The target was the epsilon chain of ATP synthase from Gammaproteobacteria, a small subunit of the enzyme's central stalk.

Target sequence: MDKCFRLNIVTTETKIYSGDSRKLIVTGVLGELEILYNHTPFLTSLAIGPIWFEDSSGKLNSFIMLGGILEVQPTVSTILGDSVIRADNLDEAAAIEAKANSERIFSKKGSNIDYAKVKNELAVAVAQLRLIRKLKDKR

The binder was a nanobody, numbered sequentially here, which started as: EVQLVESGGGLVQPGGSLRLSCVGSGRITSDYFNGWYRQAPGQEPEFLARIFPGGSTYYADSVKGRFTISRDLAKSTVYLQMDYLKPEDTAVYYCNAFSVFTLSEAWGQGTQVTVSS

The two are predicted to dock like this:
């Protein structure tokens, strides 16, 4: 018997998914988290990174979450995300360029750089490249 | 459609407390996020606190430990308890309700909080 929990993944503007799920994998600030049916309750921030979930039919879905909060309850989990990058919007060349630009700015500048912004831009580029490579390997 | 009305604002001295209420004209259920924001003159709106559908609470660092969000679903009311108020907390405070299923979002008209000696 396949055990499912309710999964809601939304931003303030978009419903990404609402339905049953067998498995949710997210990028937490301390590492990857796996959520299954009857998981103990908790609330956590999400790092910029891939999200994977398996719907009730066993189909895998993935995208990049650009930050957010995950609430876990035993039969319902809810993600309120900041924004997403869908798999069909991934552009490897652009992500490589964005990573290189972010790394150059981060390494060269001193006292007046908004390091938090540059760090976030780098995290986004790295997350995109990571997902692109994983999708290529899985094919 | 849910309409929200804030109340409980006013003038308070630094170090004082206020409790804001936000009453919904429609039914607020456990399928809603509920939140509080504020905006001071000439500033961008600032997120303060949120209740997730399952009841978990989340706070901005600027108010963590001083503000407490809660809700009473039977009364369709959301609360913000504000303790140890500072002059920097002076703003118009807005409540918000956001349905996880319809993505419909409602905002109140705001209530003024002024912290001044």

The site lay mostly on the target's strands. The binder's CDR2 met Leu43, Ile69, Glu71, Thr78 and Leu80, CDR1 reached Val10, Thr78 and Leu80, and CDR3 covered Asn8, Val10 and the loop from Thr12 to Lys15. All structures and binding outcomes below came from computer prediction, and none was measured experimentally.

## Trial 1: G55A and S56G

Putting G55A and S56G into CDR2 left predicted affinity about level, so the starting design remained the parent. Gly56 lacked serine's packing on the target's Leu43 and Glu71 and its side-chain hydrogen bond to Glu71. Both positions kept their backbone bonds to that glutamate, which may have mattered more.

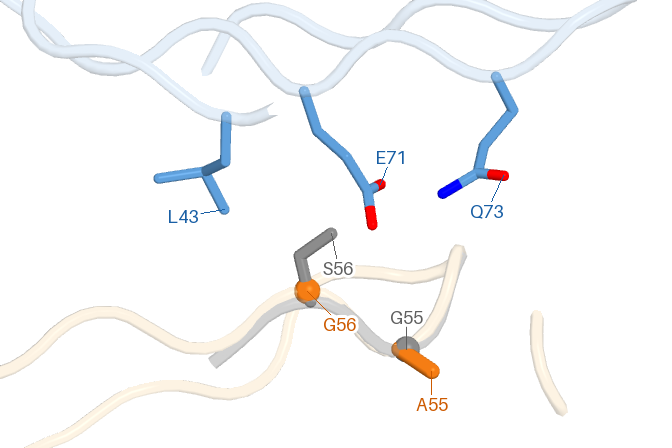
G55A and S56G near the target's Leu43, Glu71 and Gln73, with old side chains gray, new ones orange and target residues blue. In every panel, a dashed line is a polar contact in that particular model; the text follows the consensus of the predictions, so the two can differ.

## Trial 2: Y58N

The binder carrying Y58N fell far behind the parent in predicted binding. Tyr58 in CDR2 had rested on the target's Leu43 and Ile69, which a small amide would cover less well. The variant could not be reliably placed on the target, leaving the cause uncertain.

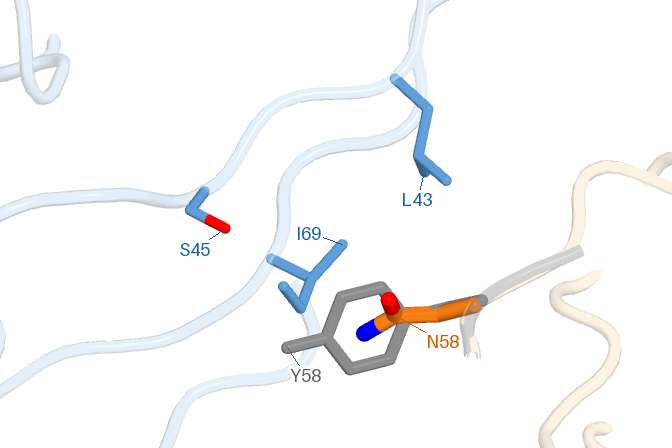
Y58N overlaid on the parent's pose, beside the target's Leu43, Ser45 and Ile69.

## Trial 3: S56L

For predicted binding, S56L was beneficial, and this design became the parent. Leucine gave up serine's side-chain hydrogen bond to the target's Glu71 but kept the backbone bond and the packing on Leu43 and Glu71. It also reached Phe42, so extra hydrophobic contact probably drove the gain.

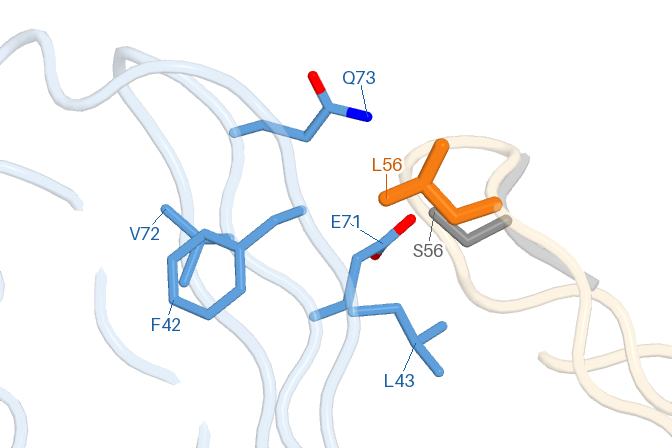
S56L with the target's Phe42, Leu43 and Glu71.

## Trial 4: F98Y and L103F

After F98Y and L103F in CDR3, the binder was predicted to bind far more loosely, and both were dropped. Phe98 had touched the target's Thr12, while Leu103 lay against Val10, Thr14 and Lys15. The added hydroxyl or the bulkier ring might have fitted poorly, but no dependable complex emerged to check.

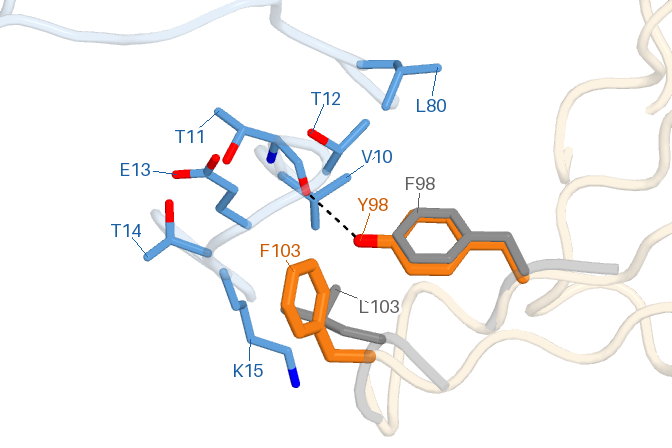
F98Y and L103F along the target's Val10 to Lys15.

## Trial 5: G54H and F101G

Relative to the parent, G54H and F101G made a much poorer predicted binder, with no trustworthy binding geometry. The backbone of Gly54 had hydrogen-bonded to the target's Glu71 and Gln73, and that of Phe101 to Lys15. Crowding the CDR2 turn or loosening CDR3 could each have disrupted these bonds.

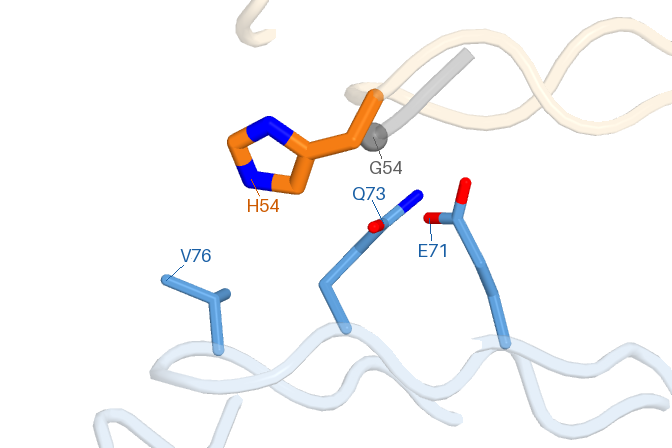
G54H near the target's Glu71, Gln73 and Val76.

## Trial 6: G54T and F98L

The complex bearing G54T and F98L was predicted to be far looser than the parent's, and its arrangement was uncertain. Leucine kept position 98 hydrophobic beside the target's Thr12, whereas threonine put a branched side chain into the turn that bonded to Glu71 and Gln73. This trial alone could not separate their effects.

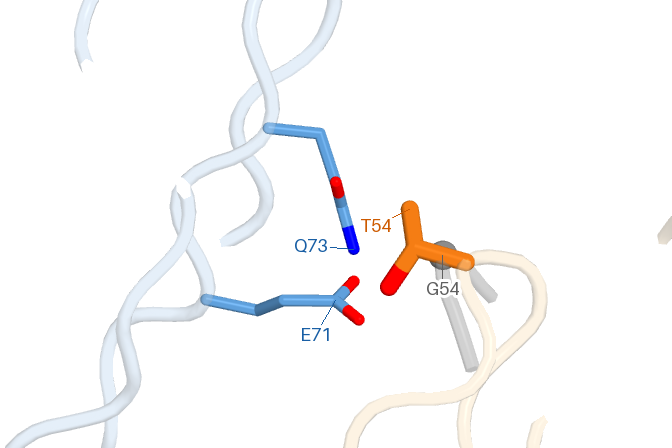
G54T superimposed on the parent's pose, by the target's Glu71 and Gln73.

## Trial 7: R50Y and F98Q

When R50Y and F98Q went in, predicted affinity fell sharply, and the parent stayed. Arg50 in CDR2 had leaned on the target's Leu80, and Phe98 on Thr12. A rigid ring at 50 or a polar amide at 98 may have spoiled that packing, though the model offered no convincing placement.

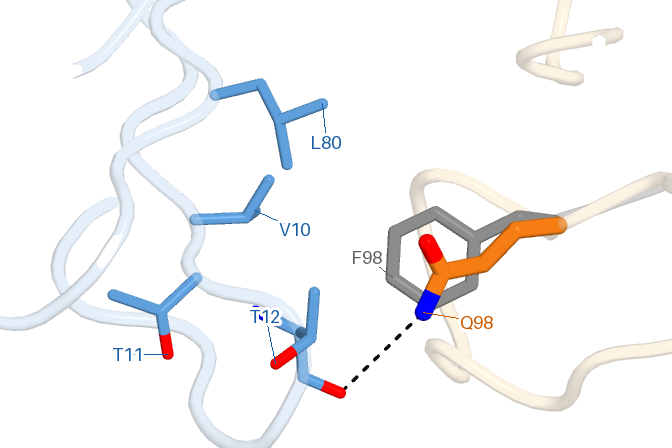
F98Q near the target's Val10, Thr12 and Leu80.

## Trial 8: F52Y and F101L

The variant with F52Y and F101L badly underperformed the parent in predicted binding and could not be positioned reliably. Phe52 had nestled among the target's Leu43, Ile69, Glu71 and Leu80, where a hydroxyl could be costly to bury. Phe101 had bonded to Lys15 through its backbone, making F52Y the likelier, though unproven, cause.

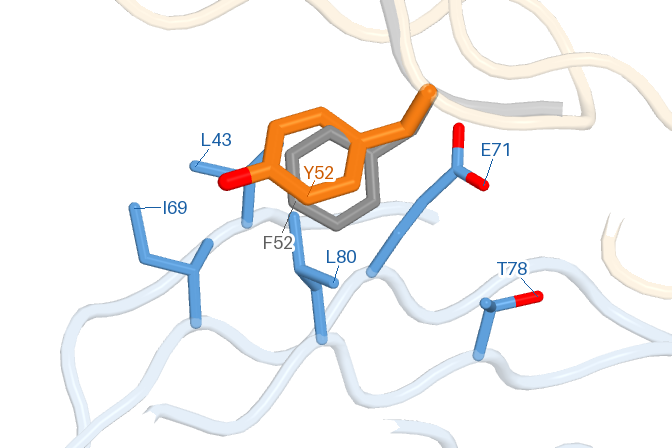
F52Y laid onto the parent's pose, among the target's Leu43, Ile69, Glu71 and Leu80.

## Trial 9: T57S and F98L

Together, T57S and F98L helped predicted binding and were carried forward. Position 57 only grazed the target's Leu43 before and after, and Leu98 packed on Thr12 as phenylalanine had. The binder's Leu103 newly reached the target's Glu13, perhaps because CDR3 settled differently. Neither change could claim sole credit, but leucine's acceptance here pointed to G54T as the problem in trial 6.

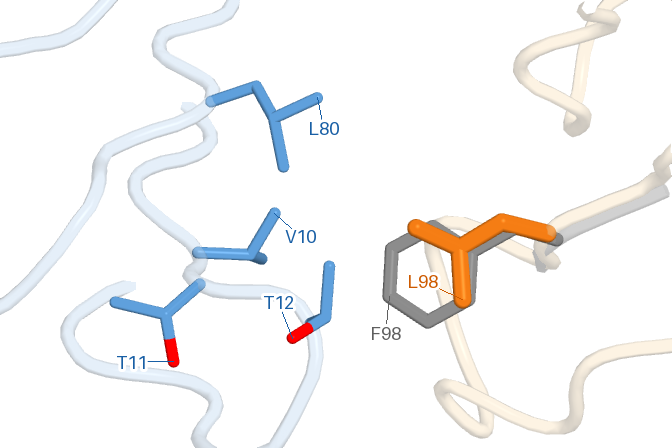
F98L beside the target's Val10, Thr12 and Leu80.

## Trial 10: L103I and E105H

After L103I and E105H, the binder was expected to bind more tightly and became the parent. Ile103 retained leucine's contacts with the target's Val10, Glu13, Thr14 and Lys15. Glu105 had made no lasting contact, whereas His105 hydrogen-bonded to the backbone of the target's Thr12. That bond plausibly helped, although neither change was tested alone.

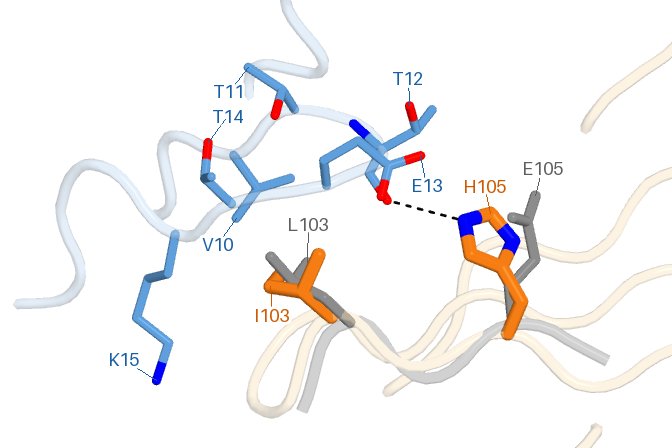
L103I and E105H along the target's Val10 to Lys15.

## Trial 11: S57F and F101R

Compared with the parent, S57F and F101R gave a poorer predicted binder and were discarded. Phe57 still only brushed the target's Leu43, and Arg101 kept the backbone bond to Lys15, so the contacts did not explain the loss. Repulsion between the arginine and that lysine was one possibility.

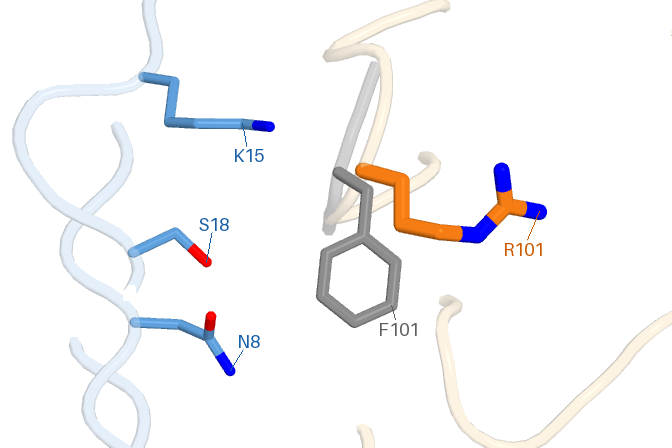
F101R with the target's Asn8, Lys15 and Ser18.

## Trial 12: F33I and V100Y

The modelled complex with F33I and V100Y was much looser than the parent's. In CDR1, Phe33 had spanned the target's Val10, Thr78 and Leu80, but isoleucine reached only Leu80. Tyr100 added Val10 to valine's contact with Asn8, while the binder's His105 replaced Leu98 in packing on Thr12. Lost ring coverage, a shifted CDR3 or both could have been responsible.

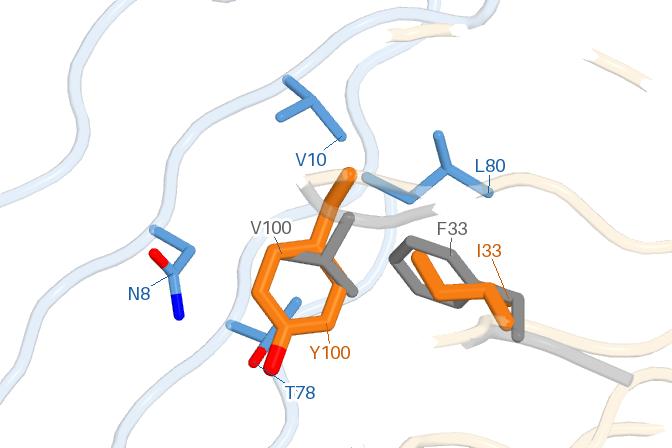
F33I and V100Y with the target's Asn8, Val10, Thr78 and Leu80.

## Trial 13: Y58N and F101M

With Y58N and F101M in the binder, predicted affinity roughly held, and the parent was retained. Asn58 lost tyrosine's contact with the target's Leu43 but kept Ile69, and Met101 preserved the backbone bond to Lys15. Given trial 2, the need for Tyr58 apparently depended on context. Leu56, which now also covered Leu43, may have compensated, as might the other changes.

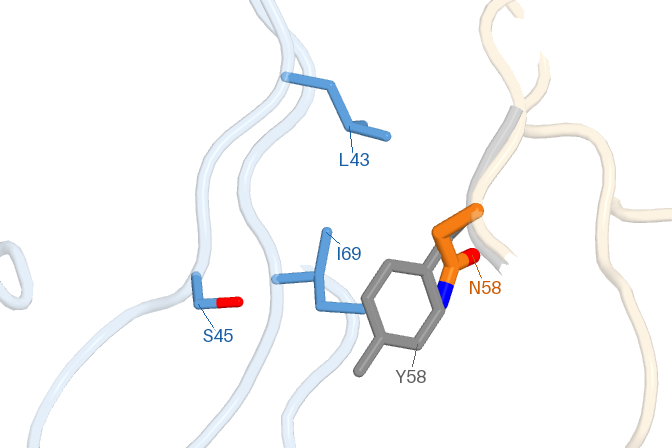
Y58N beside the target's Leu43, Ser45 and Ile69.

## Trial 14: L56K

The binder carrying L56K trailed far behind the parent in predicted binding, with no credible docked structure. Leu56 had packed on the target's Phe42, Leu43 and Glu71. Although lysine might in principle pair with Glu71, its charge probably sat badly against the hydrophobic neighbours, where uncharged serine and glycine had been tolerated.

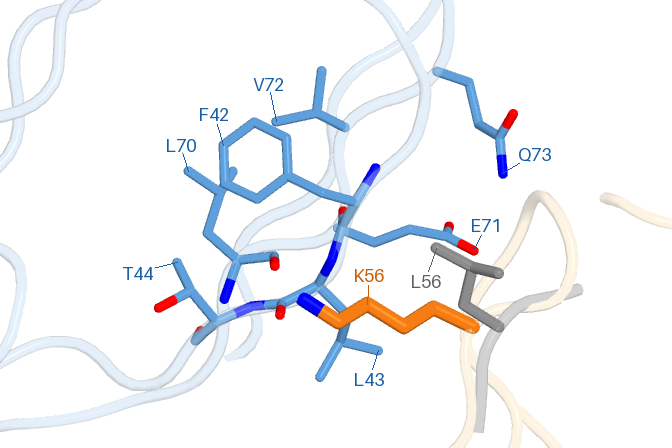
L56K overlaid on the parent's pose, near the target's Phe42, Leu43 and Glu71.

## Trial 15: I103R

I103R was harmful to predicted binding and was not kept. Arginine retained isoleucine's contacts with the target's Glu13 and Thr14 but lost Val10 and Lys15, and the binder's His105 lost its bond to Thr12. A long, charged side chain seemed to fit this spot less well than a compact hydrophobic one.

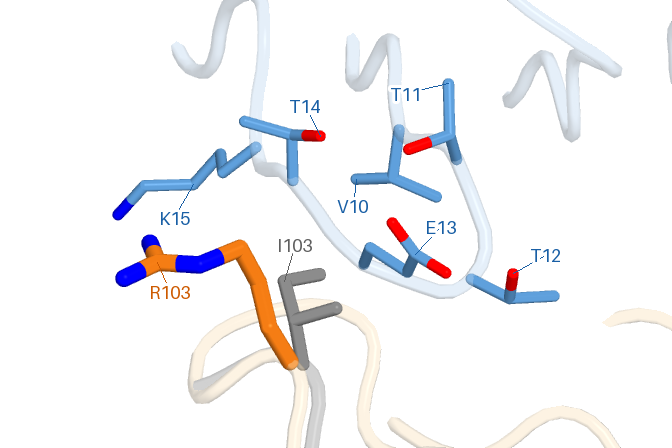
I103R along the target's Val10 to Lys15.

## Trial 16: L98N and V100S

After L98N and V100S, the binder was predicted to bind much more weakly, so the parent stood. Asn98 lost leucine's packing on the target's Thr12, and Ser100 gave up valine's contact with Asn8, merely skimming Val10. These polar replacements apparently removed useful packing without supplying hydrogen bonds in return.

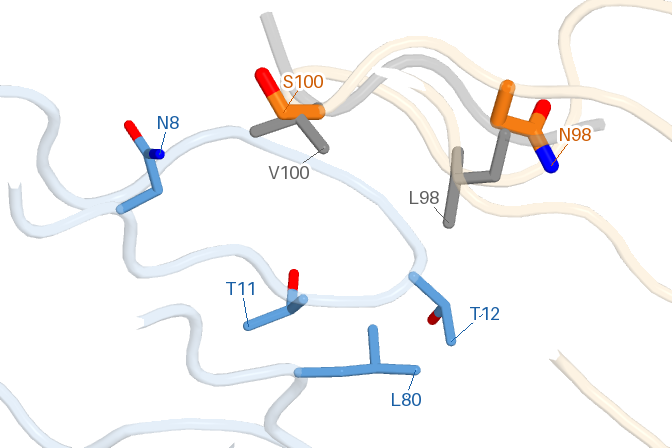
L98N and V100S near the target's Asn8, Thr12 and Leu80.

## What the predictions favored

The best design came from trial 10 and carried S56L, T57S, F98L, L103I and E105H. It had a confidently modelled interface and far better predicted binding than the start.

Final sequence: EVQLVESGGGLVQPGGSLRLSCVGSGRITSDYFNGWYRQAPGQEPEFLARIFPGGLSYYADSVKGRFTISRDLAKSTVYLQMDYLKPEDTAVYYCNALSVFTISHAWGQGTQVTVSS

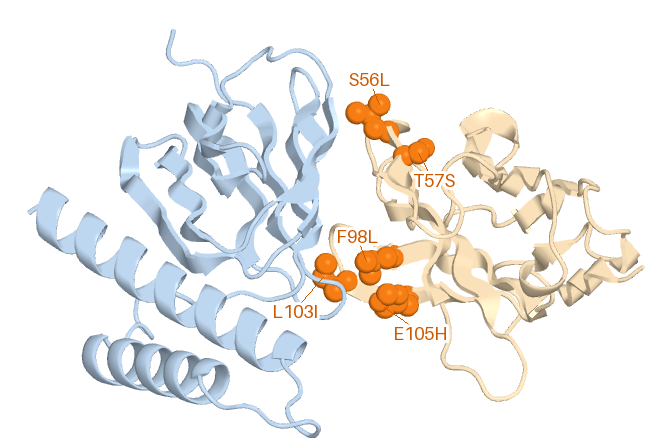
The whole final complex, with the target pale blue, the binder pale orange and side chains that differ from the start as orange spheres.

The predictions favored hydrophobic cover over the target's strands: the binder's Phe33 on Val10, Thr78 and Leu80, Phe52 among Leu43, Ile69 and Leu80, and Leu56 against Phe42 and Leu43. They also favored keeping Arg50 against Leu80 and glycine at 54, in the turn whose backbone bonded to Glu71 and Gln73. Tyr58 was the safer choice, though replaceable in one setting.

In CDR3, they favored compact hydrophobic side chains at 98, 100 and 103, with His105 bonding to the backbone of the target's Thr12. Position 101 bonded through its backbone and accepted methionine alongside Y58N.

The clearest things to avoid were lysine at 56 and arginine at 103, each tested alone. Polar residues at 98, larger residues at 54, and replacements for Phe33 or Phe52 also looked unfavorable, but that evidence came only from paired changes.